# An antibody Fv against a helical patch of a TrfB domain protein

The surface covered by this antibody Fv was a helix and its neighbouring loops and helical segments, mixing aliphatic, polar and acidic side chains. It belonged to a TrfB transcriptional repressor domain-containing protein from Gammaproteobacteria. All structures and binding changes were computed predictions, not laboratory measurements.

Target sequence: MNVHPQSFAKAVRAVKPSQEIKDRAYQVLVEGTPTLDVFQRDAPNAEKEYRVLVDLFKHAVAPTEQPMFTQLQLVSITTEFRFIKYWVFMALSLVLVDGYTMSQVGRLLGMSRQQVNIGVTKAKEKALFLGILEDAPDLETITVQIPKAIAKQVKDYEHEFASAAVKEGAQKRPVFAVLNNDDADRVEKFIDELQSIRQADG

Starting Fv: VH: EVQLVQSGAEVKKPGESLKISCKGSGYDFTKSVIGWVRQMPGKGLEWMGFILPRSGYTNYAPSFQGQVTISADKSISTAYLQWSSLKASDTAMYYCARTDLKSDSDALDSWGQGTLVTVSS VL: DIQMTQSPSSLSASVGDRVTITCRASQSIRNYLAWYQQKPGKAPKLLIYAASSLQSGVPSRFSGSGSGTDFTLTISSLQPEDFATYYCQQNYGLSYTFGQGTKVEIK

Computed backbone of the complex, before any changes:
Amino acid sequence: MNVHPQSFAKAVRAVKPSQEIKDRAYQVLVEGTPTLDVFQRDAPNAEKEYRVLVDLFKHAVAPTEQPMFTQLQLVSITTEFRFIKYWVFMALSLVLVDGYTMSQVGRLLGMSRQQVNIGVTKAKEKALFLGILEDAPDLETITVQIPKAIAKQVKDYEHEFASAAVKEGAQKRPVFAVLNNDDADRVEKFIDELQSIRQADG
Amino acid sequence: EVQLVQSGAEVKKPGESLKISCKGSGYDFTKSVIGWVRQMPGKGLEWMGFILPRSGYTNYAPSFQGQVTISADKSISTAYLQWSSLKASDTAMYYCARTDLKSDSDALDSWGQGTLVTVSS
Amino acid sequence: DIQMTQSPSSLSASVGDRVTITCRASQSIRNYLAWYQQKPGKAPKLLIYAASSLQSGVPSRFSGSGSGTDFTLTISSLQPEDFATYYCQQNYGLSYTFGQGTKVEIK
Repeated sequence: MNVHPQSFAKAVRAVKPSQEIKDRAYQVLVEGTPTLDVFQRDAPNAEKEYRVLVDLFKHAVAPTEQPMFTQLQLVSITTEFRFIKYWVFMALSLVLVDGYTMSQVGRLLGMSRQQVNIGVTKAKEKALFLGILEDAPDLETITVQIPKAIAKQVKDYEHEFASAAVKEGAQKRPVFAVLNNDDADRVEKFIDELQSIRQADG
Repeated sequence: EVQLVQSGAEVKKPGESLKISCKGSGYDFTKSVIGWVRQMPGKGLEWMGFILPRSGYTNYAPSFQGQVTISADKSISTAYLQWSSLKASDTAMYYCARTDLKSDSDALDSWGQGTLVTVSS
Repeated sequence: DIQMTQSPSSLSASVGDRVTITCRASQSIRNYLAWYQQKPGKAPKLLIYAASSLQSGVPSRFSGSGSGTDFTLTISSLQPEDFATYYCQQNYGLSYTFGQGTKVEIK
């Protein structure tokens, strides 16, 4: 992570860290030194030191992604974990509440992107279970011209799906709401195959 | 319809204990947050803290940490605010309010009617 | 803690007037700001959430604007039932705070 020295100086004026933490944060944020070489997770006051590092980062670097949850929602989600390490909670907050990328957060906290993603995935699963995140897909209204012979079947199927969803309003479970790109492609392919079958050998 | 119904007004003496209640209905109590707000006579609104009824997690505003206890019994959809030893300065109106965890704003969208607590000799 | 400063503390206006109340946060709270109306002897009522979104059932004469640190509640045409005290509230993070309130009196 290569924060510009001017951006770091601005963050220092806002956060006012101790000189020791300032010098260590400069190594991490400006010089790109691996965080765990400079900030130990198990040291006395480690959580407080990481909070100052995070505060400096937030003042120096703007997020580029949309927040997914409020801080209150994240706390509600993570209380379902039974146990969560403070650096994992910080990672989730930075990604899901503040809108930083998993790669930025991983570098900041000494976690791999995959370790951050595991936490993010678990948080989304708990959010679905709690009803904080709905499993309603992105629905787009498209207008297509289809043969009149199959239009009735398409409308009947759409009606059955909508009716089932309403009747099962409490059936929203975190089973299939989060897909990686490969799984999303597989689902799209399956939908295309279903549409081909309904076109009667199209 | 979402409703929060609070226990009735209380007249107490300094040093006495008190537990007031807030019962929610018309929504899933375990998918919301219950917060408590104090309003001293003639004054504005003060945030006291909240509880997540599902997990029992609580968070207190700094000036109320250690001064009150927030709790909930999710089996009867009720949140509580309690004092172990009341002071005259605890004389105020106390509101419970909820936020829906499905909302992306955390605003307090439903409020109880308030419980007036009077602490005097 | 994030401090919320409302302005003015009180105001008097006539029915039909455009009323503006401002709220300033001590640090950026993005759009995590709500406005509440409280009438004498009643619980507060949510008017605006997420800085600019109108709560269901609230008349369209109420509107909110702003982001970051500076926010405004506007009543486009004041009605007799709008006599109340108005509070802003930040809900950024977990430790919420209210502004001190703005009392609106109708002549």

H: and L: mark the binder's heavy and light chains, and target residues carry no prefix. Numbering is sequential along each chain.

Initially, H:Val33, H:Phe50, H:Asp106 and L:Leu94 surrounded Leu72 of the target helix. Further along, H:Leu52 and H:Tyr57 covered Val75, and H:Arg54 formed a salt bridge with Glu80. Each round edited the incumbent, the best design so far, and was judged against it.

## 1. H:L52I

H:L52I, in CDR-H2, left predicted binding about the same. Isoleucine lay against Val75 and Ser76 as leucine had, suggesting that either branching pattern suited this spot. The starting design remained the incumbent.

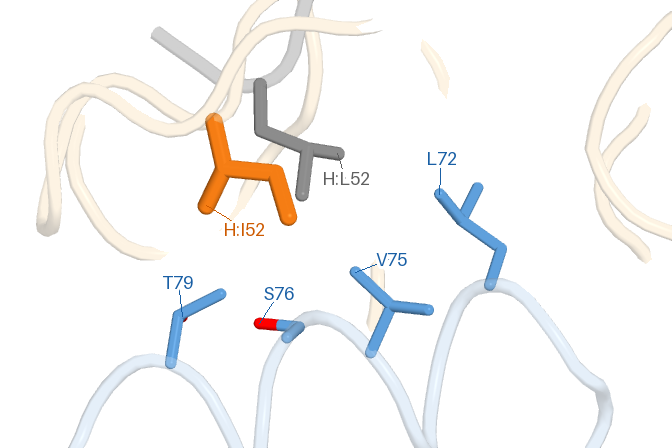
H:L52I beside Val75 and Ser76, with the old side chain gray, the new one orange and target residues blue. The close-ups each come from a single predicted structure, whose polar contacts are dashed; a bond that most other predictions lack is treated as absent in the text.

## 2. H:D104P

With H:D104P in CDR-H3, predicted binding was stronger, and the edit was kept. Aspartate had only grazed Thr70 and Gln73, and proline grazed Thr70 alone, so contacts did not explain the gain. Proline restricts the backbone and may have steadied the loop.

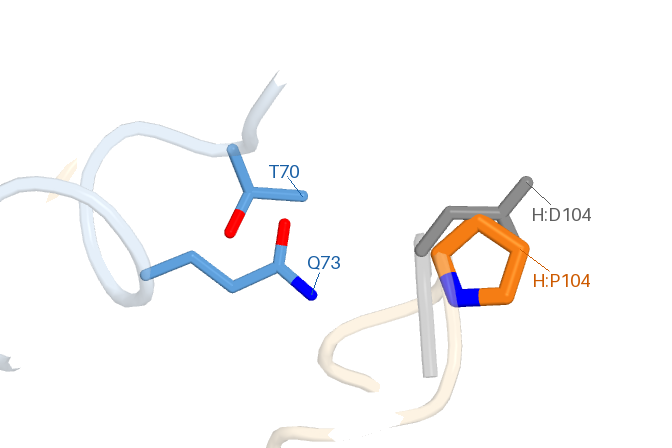
H:D104P near Thr70 and Gln73.

## 3. H:L52I

Repeated on the new incumbent, H:L52I again made little difference to predicted binding and was dropped. Contact with Val75 and Ser76 persisted, while H:Arg54 lost its packing against Phe129 at no evident cost.

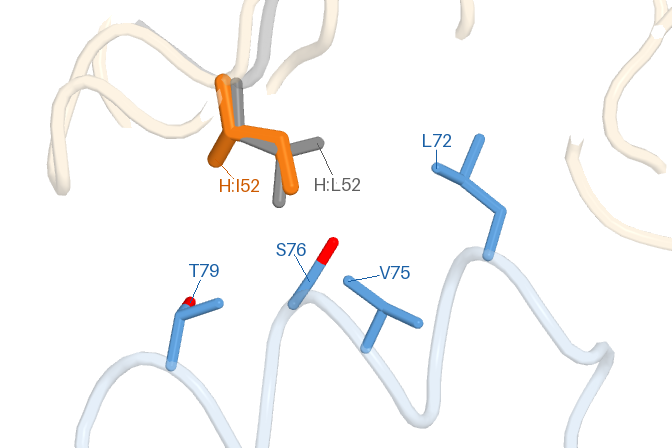
H:L52I with Leu72, Val75, Ser76 and Thr79.

## 4. H:T99I, H:D106L and L:Y96F

Combining H:T99I and H:D106L in CDR-H3 with L:Y96F in CDR-L3 left predicted binding level, and none was retained. H:Ile99 and L:Phe96 packed against Leu72, which their predecessors had only brushed. H:Leu106 lay against Thr70 and Gln73, giving up aspartate's hydrogen bond to Thr70 and contact with Leu72.

Backbone hydrogen bonds from H:Leu101 and H:Ser103 to Gln73 also disappeared, while H:Lys31 gained one to the Phe129 backbone. Added nonpolar contact may have offset the polar losses.

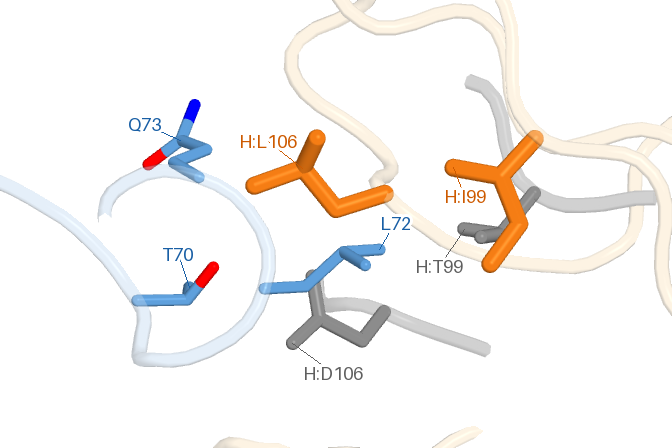
H:D106L and H:T99I beside Thr70, Leu72 and Gln73.

## 5. H:L101P

The CDR-H3 edit H:L101P weakened predicted binding and was rejected. Proline preserved the backbone hydrogen bond to Gln73 and the contact with Ile132, but no longer packed against Ser76. Leucine's longer reach probably mattered, although backbone strain was also possible.

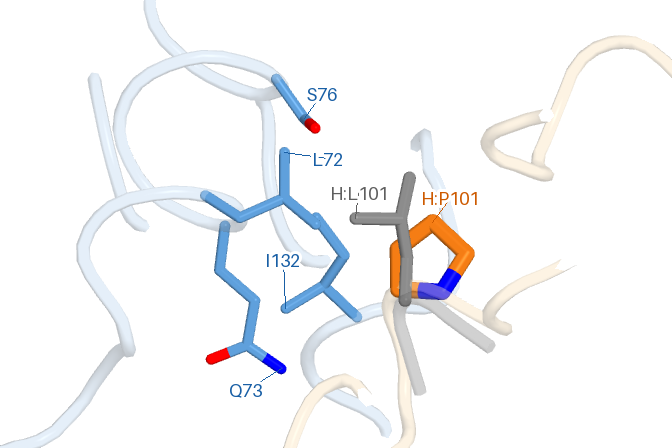
H:L101P among Leu72, Gln73, Ser76 and Ile132.

## 6. H:D106F

After H:D106F, predicted binding was much weaker, so aspartate stayed. Phenylalanine rested on Thr70 and Gln73, losing the Thr70 hydrogen bond and the Leu72 contact, while L:Tyr96 gained packing against Leu72. Leucine had lost the same bond in round 4 without a net penalty, so either the ring fitted poorly or that round's other edits had compensated.

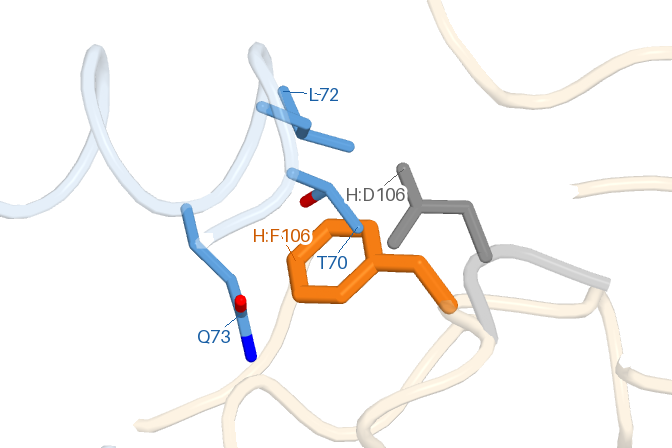
H:D106F beside Thr70, Leu72 and Gln73.

## 7. H:S55T

H:S55T, in CDR-H2, produced no clear change in predicted binding and was set aside. Serine's hydrogen bond to Thr79 gave way to packing. H:Arg54 gained hydrogen bonds to Ser76, and H:Lys31 to the Leu130 backbone, but some packing against Val75, Phe129 and Leu130 was lost, apparently an even trade.

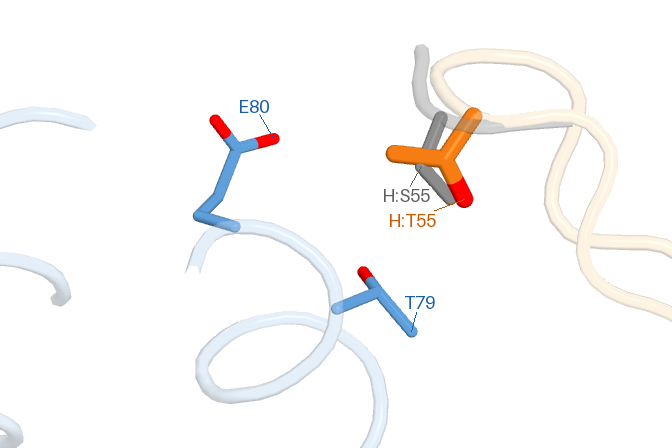
H:S55T near Thr79 and Glu80.

## 8. H:S55R

When H:S55R placed arginine at the same position, predicted binding held steady, and the incumbent stood. Arginine replaced the Thr79 hydrogen bond with packing against Thr79 and Glu80 and a salt bridge to the latter. Glu80 already paired with H:Arg54, so another positive partner may have added little.

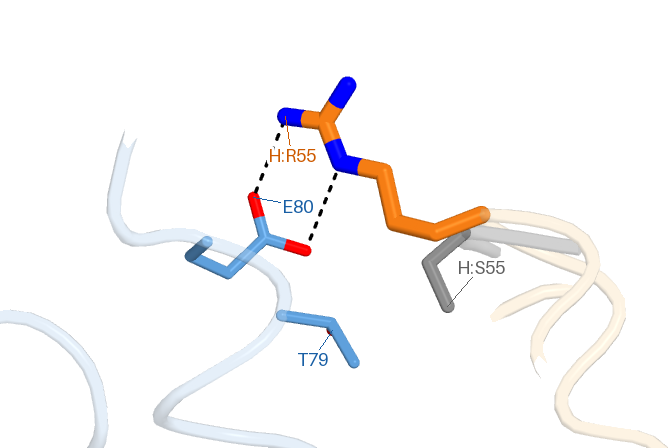
H:S55R near Thr79 and Glu80.

## 9. H:Y57F

Removing a CDR-H2 hydroxyl through H:Y57F left predicted binding essentially unchanged, and tyrosine stayed. Both rings covered Val75 and Thr79, implying that the aromatic surface did the work here.

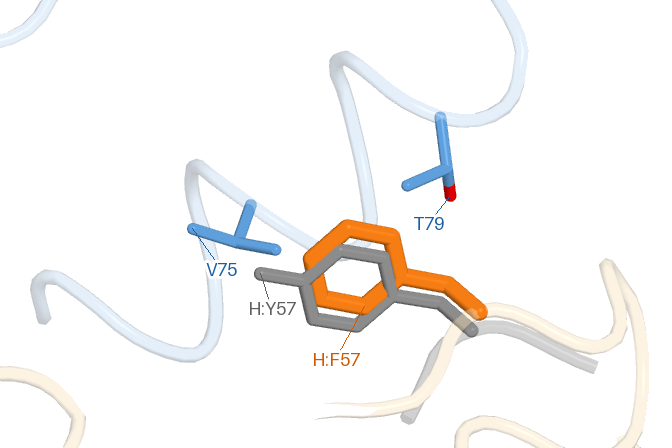
H:Y57F against Val75 and Thr79.

## 10. H:V33I

H:V33I, in CDR-H1, was neutral for predicted binding and was not adopted. The larger side chain still met Leu72, now joined by H:Thr99 and H:Leu101, and L:Arg30 gained a hydrogen bond to the Asp98 backbone. However, H:Lys31 and H:Arg54 lost their packing against Leu130 and Phe129, respectively, perhaps cancelling any benefit.

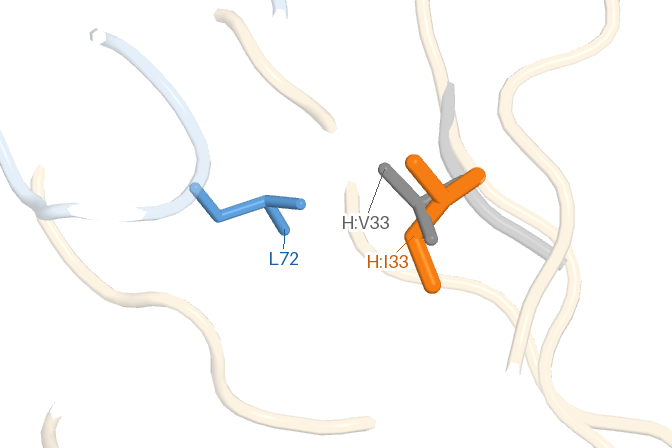
H:V33I beside Leu72, with the old binder laid onto the new pose.

## 11. L:S95P

The CDR-L3 edit L:S95P strengthened predicted binding and joined H:D104P in the incumbent. Neither serine nor proline made lasting contact with the target. Elsewhere, H:Phe50 gained packing against Val75, and H:Thr99 and H:Leu101 against Leu72, while packing against Phe129, Leu130 and Ile132 fell away. The benefit was presumably indirect, perhaps through a stiffer loop that seated the Fv better on the helix.

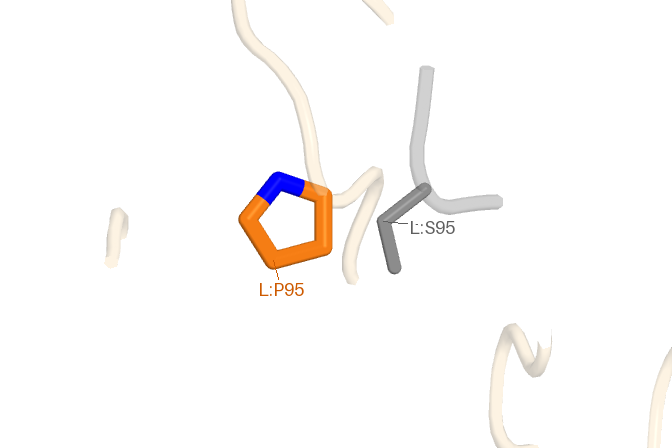
L:S95P, with no target residue close enough to be drawn.

## 12. H:Y57R, H:D106T and L:Y96H

Together, H:Y57R, H:D106T and L:Y96H made predicted binding far weaker and were discarded. H:Arg57 kept Thr79 but lost Val75, while L:His96 still met Leu72. H:Thr106 preserved the hydrogen bond to Thr70 but lacked those that the incumbent's aspartate made to the backbone of Gln71 and Leu72.

A carboxylate suits the exposed amides at the start of a helix, so its removal was a plausible cause, though no edit was isolated.

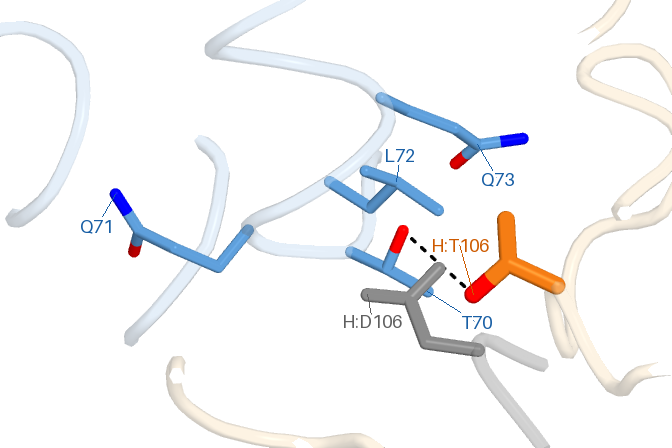
H:D106T beside Thr70, Gln71, Leu72 and Gln73.

## 13. H:V33Y, H:T99W and L:Y92K

With H:V33Y, H:T99W and the CDR-L3 edit L:Y92K, predicted binding was much weaker, and the incumbent remained. Both new rings contacted Leu72, and H:Tyr33 added hydrogen bonds to Ser76 and the helix backbone. L:Lys92 exchanged tyrosine's hydrogen bond to Asp98 for a salt bridge, close to the like-charged Lys58.

Meanwhile H:Phe50 and H:Leu52 lost Val75, and H:Leu101 lost Leu72. The bulky rings may have displaced their neighbours from the helix, but the edits' effects could not be separated.

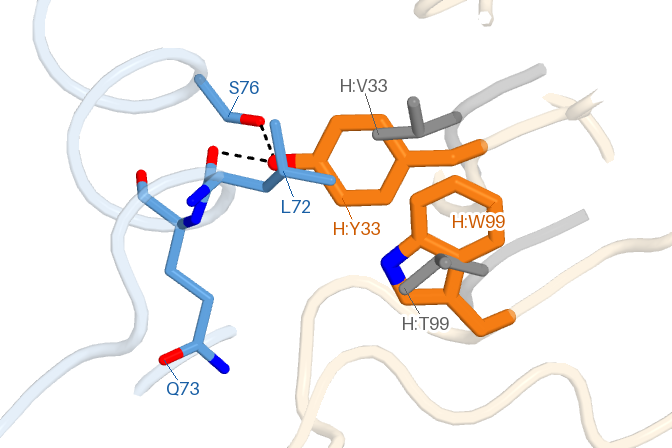
H:V33Y and H:T99W around Leu72, Gln73 and Ser76.

## 14. L:Y92R

L:Y92R alone scarcely moved predicted binding and was not kept. A salt bridge replaced the hydrogen bond to Asp98, and L:Tyr32 gained a hydrogen bond to the Val97 backbone. Repulsion from nearby Lys58 may have offset these attractions.

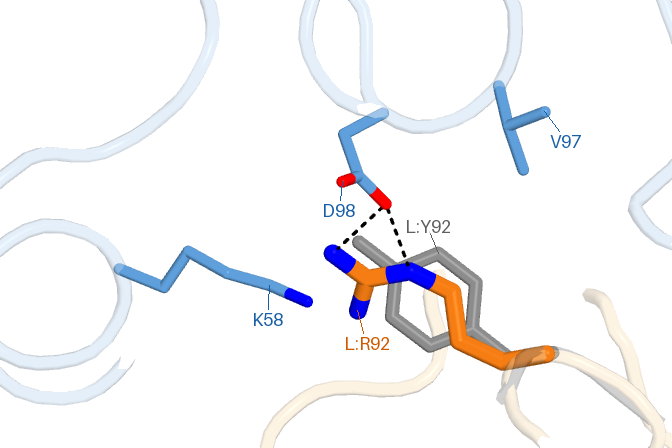
L:Y92R among Lys58, Val97 and Asp98.

## 15. H:F50L

Following H:F50L in CDR-H2, predicted binding was comparable to the incumbent's, and phenylalanine stayed. Leucine retained Leu72 but not Val75. Elsewhere, L:Leu94 lost Gln71 and L:Tyr92 gained a hydrogen bond to Lys58. A smaller hydrophobic side chain apparently sufficed here.

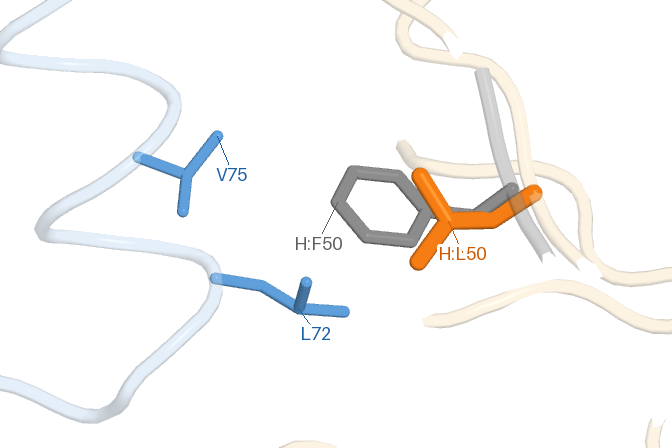
H:F50L beside Leu72 and Val75.

## 16. H:T58S, L:Y32R and L:G93S

H:T58S in CDR-H2, L:Y32R in CDR-L1 and L:G93S in CDR-L3 jointly gave stronger predicted binding, and all were kept. H:Ser58, like threonine, had no persistent target contact. L:Arg32 skimmed Pro67, Phe69 and Thr70 as tyrosine had, though no longer Val97, and L:Ser93 newly brushed Gln71. These faint contacts neither explained the gain nor singled out an edit.

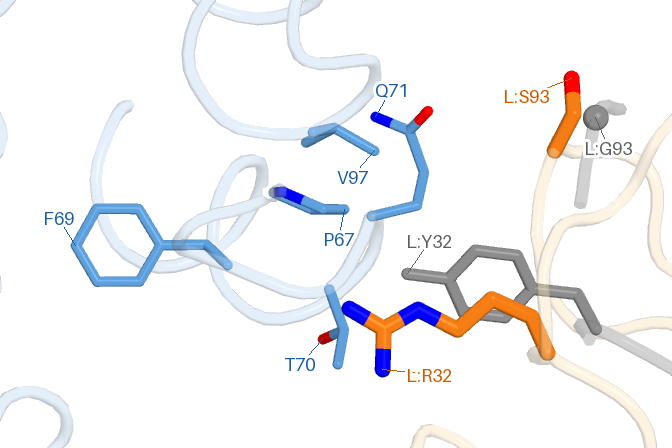
L:Y32R and L:G93S near Pro67, Phe69, Thr70, Gln71 and Val97.

## The resulting design

The best design carried H:T58S, H:D104P, L:Y32R, L:G93S and L:S95P. Its predicted binding was far stronger than that of the starting Fv, and its interface was modelled with confidence.

Final Fv: VH: EVQLVQSGAEVKKPGESLKISCKGSGYDFTKSVIGWVRQMPGKGLEWMGFILPRSGYSNYAPSFQGQVTISADKSISTAYLQWSSLKASDTAMYYCARTDLKSPSDALDSWGQGTLVTVSS VL: DIQMTQSPSSLSASVGDRVTITCRASQSIRNRLAWYQQKPGKAPKLLIYAASSLQSGVPSRFSGSGSGTDFTLTISSLQPEDFATYYCQQNYSLPYTFGQGTKVEIK

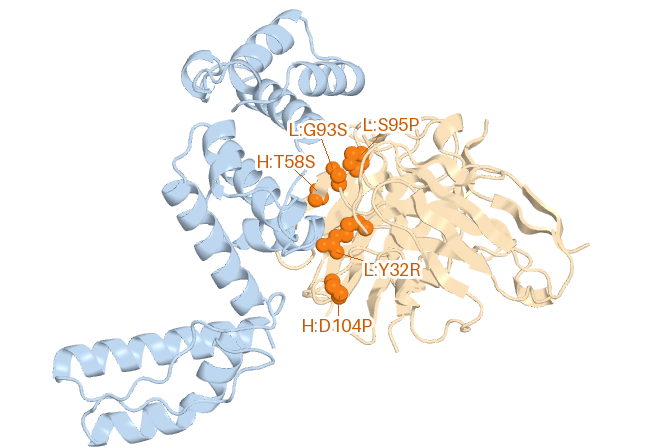
The final complex, with the target pale blue, the binder pale orange and side chains that differ from the start as orange spheres.

## What the target wanted from a binder

The predictions favored a largely hydrophobic enclosure for Leu72, built from H:Val33, H:Phe50, H:Thr99, H:Leu101, L:Leu94 and L:Tyr96, with aliphatic H:Leu52 and aromatic H:Tyr57 covering Val75. Conservative swaps in this region were tolerated but brought no clear gain.

The favored polar arrangement placed the small carboxylate of H:Asp106 against Thr70 and the start of the helix, and the backbones of H:Leu101 and H:Ser103 against Gln73. At the edges, H:Arg54 paired with Glu80 and L:Tyr92 with Asp98, and extra salt bridges to those acids did not help.

Predicted gains came from positions with little direct contact, notably H:Pro104 and L:Pro95. The predictions argued against proline in place of H:Leu101 and a bulky ring in place of H:Asp106. Less certainly, since the evidence came from combined edits, they also disfavored crowding Leu72 with large aromatics at H:33 and H:99, or giving up the H:Tyr57 ring together with the H:Asp106 carboxylate.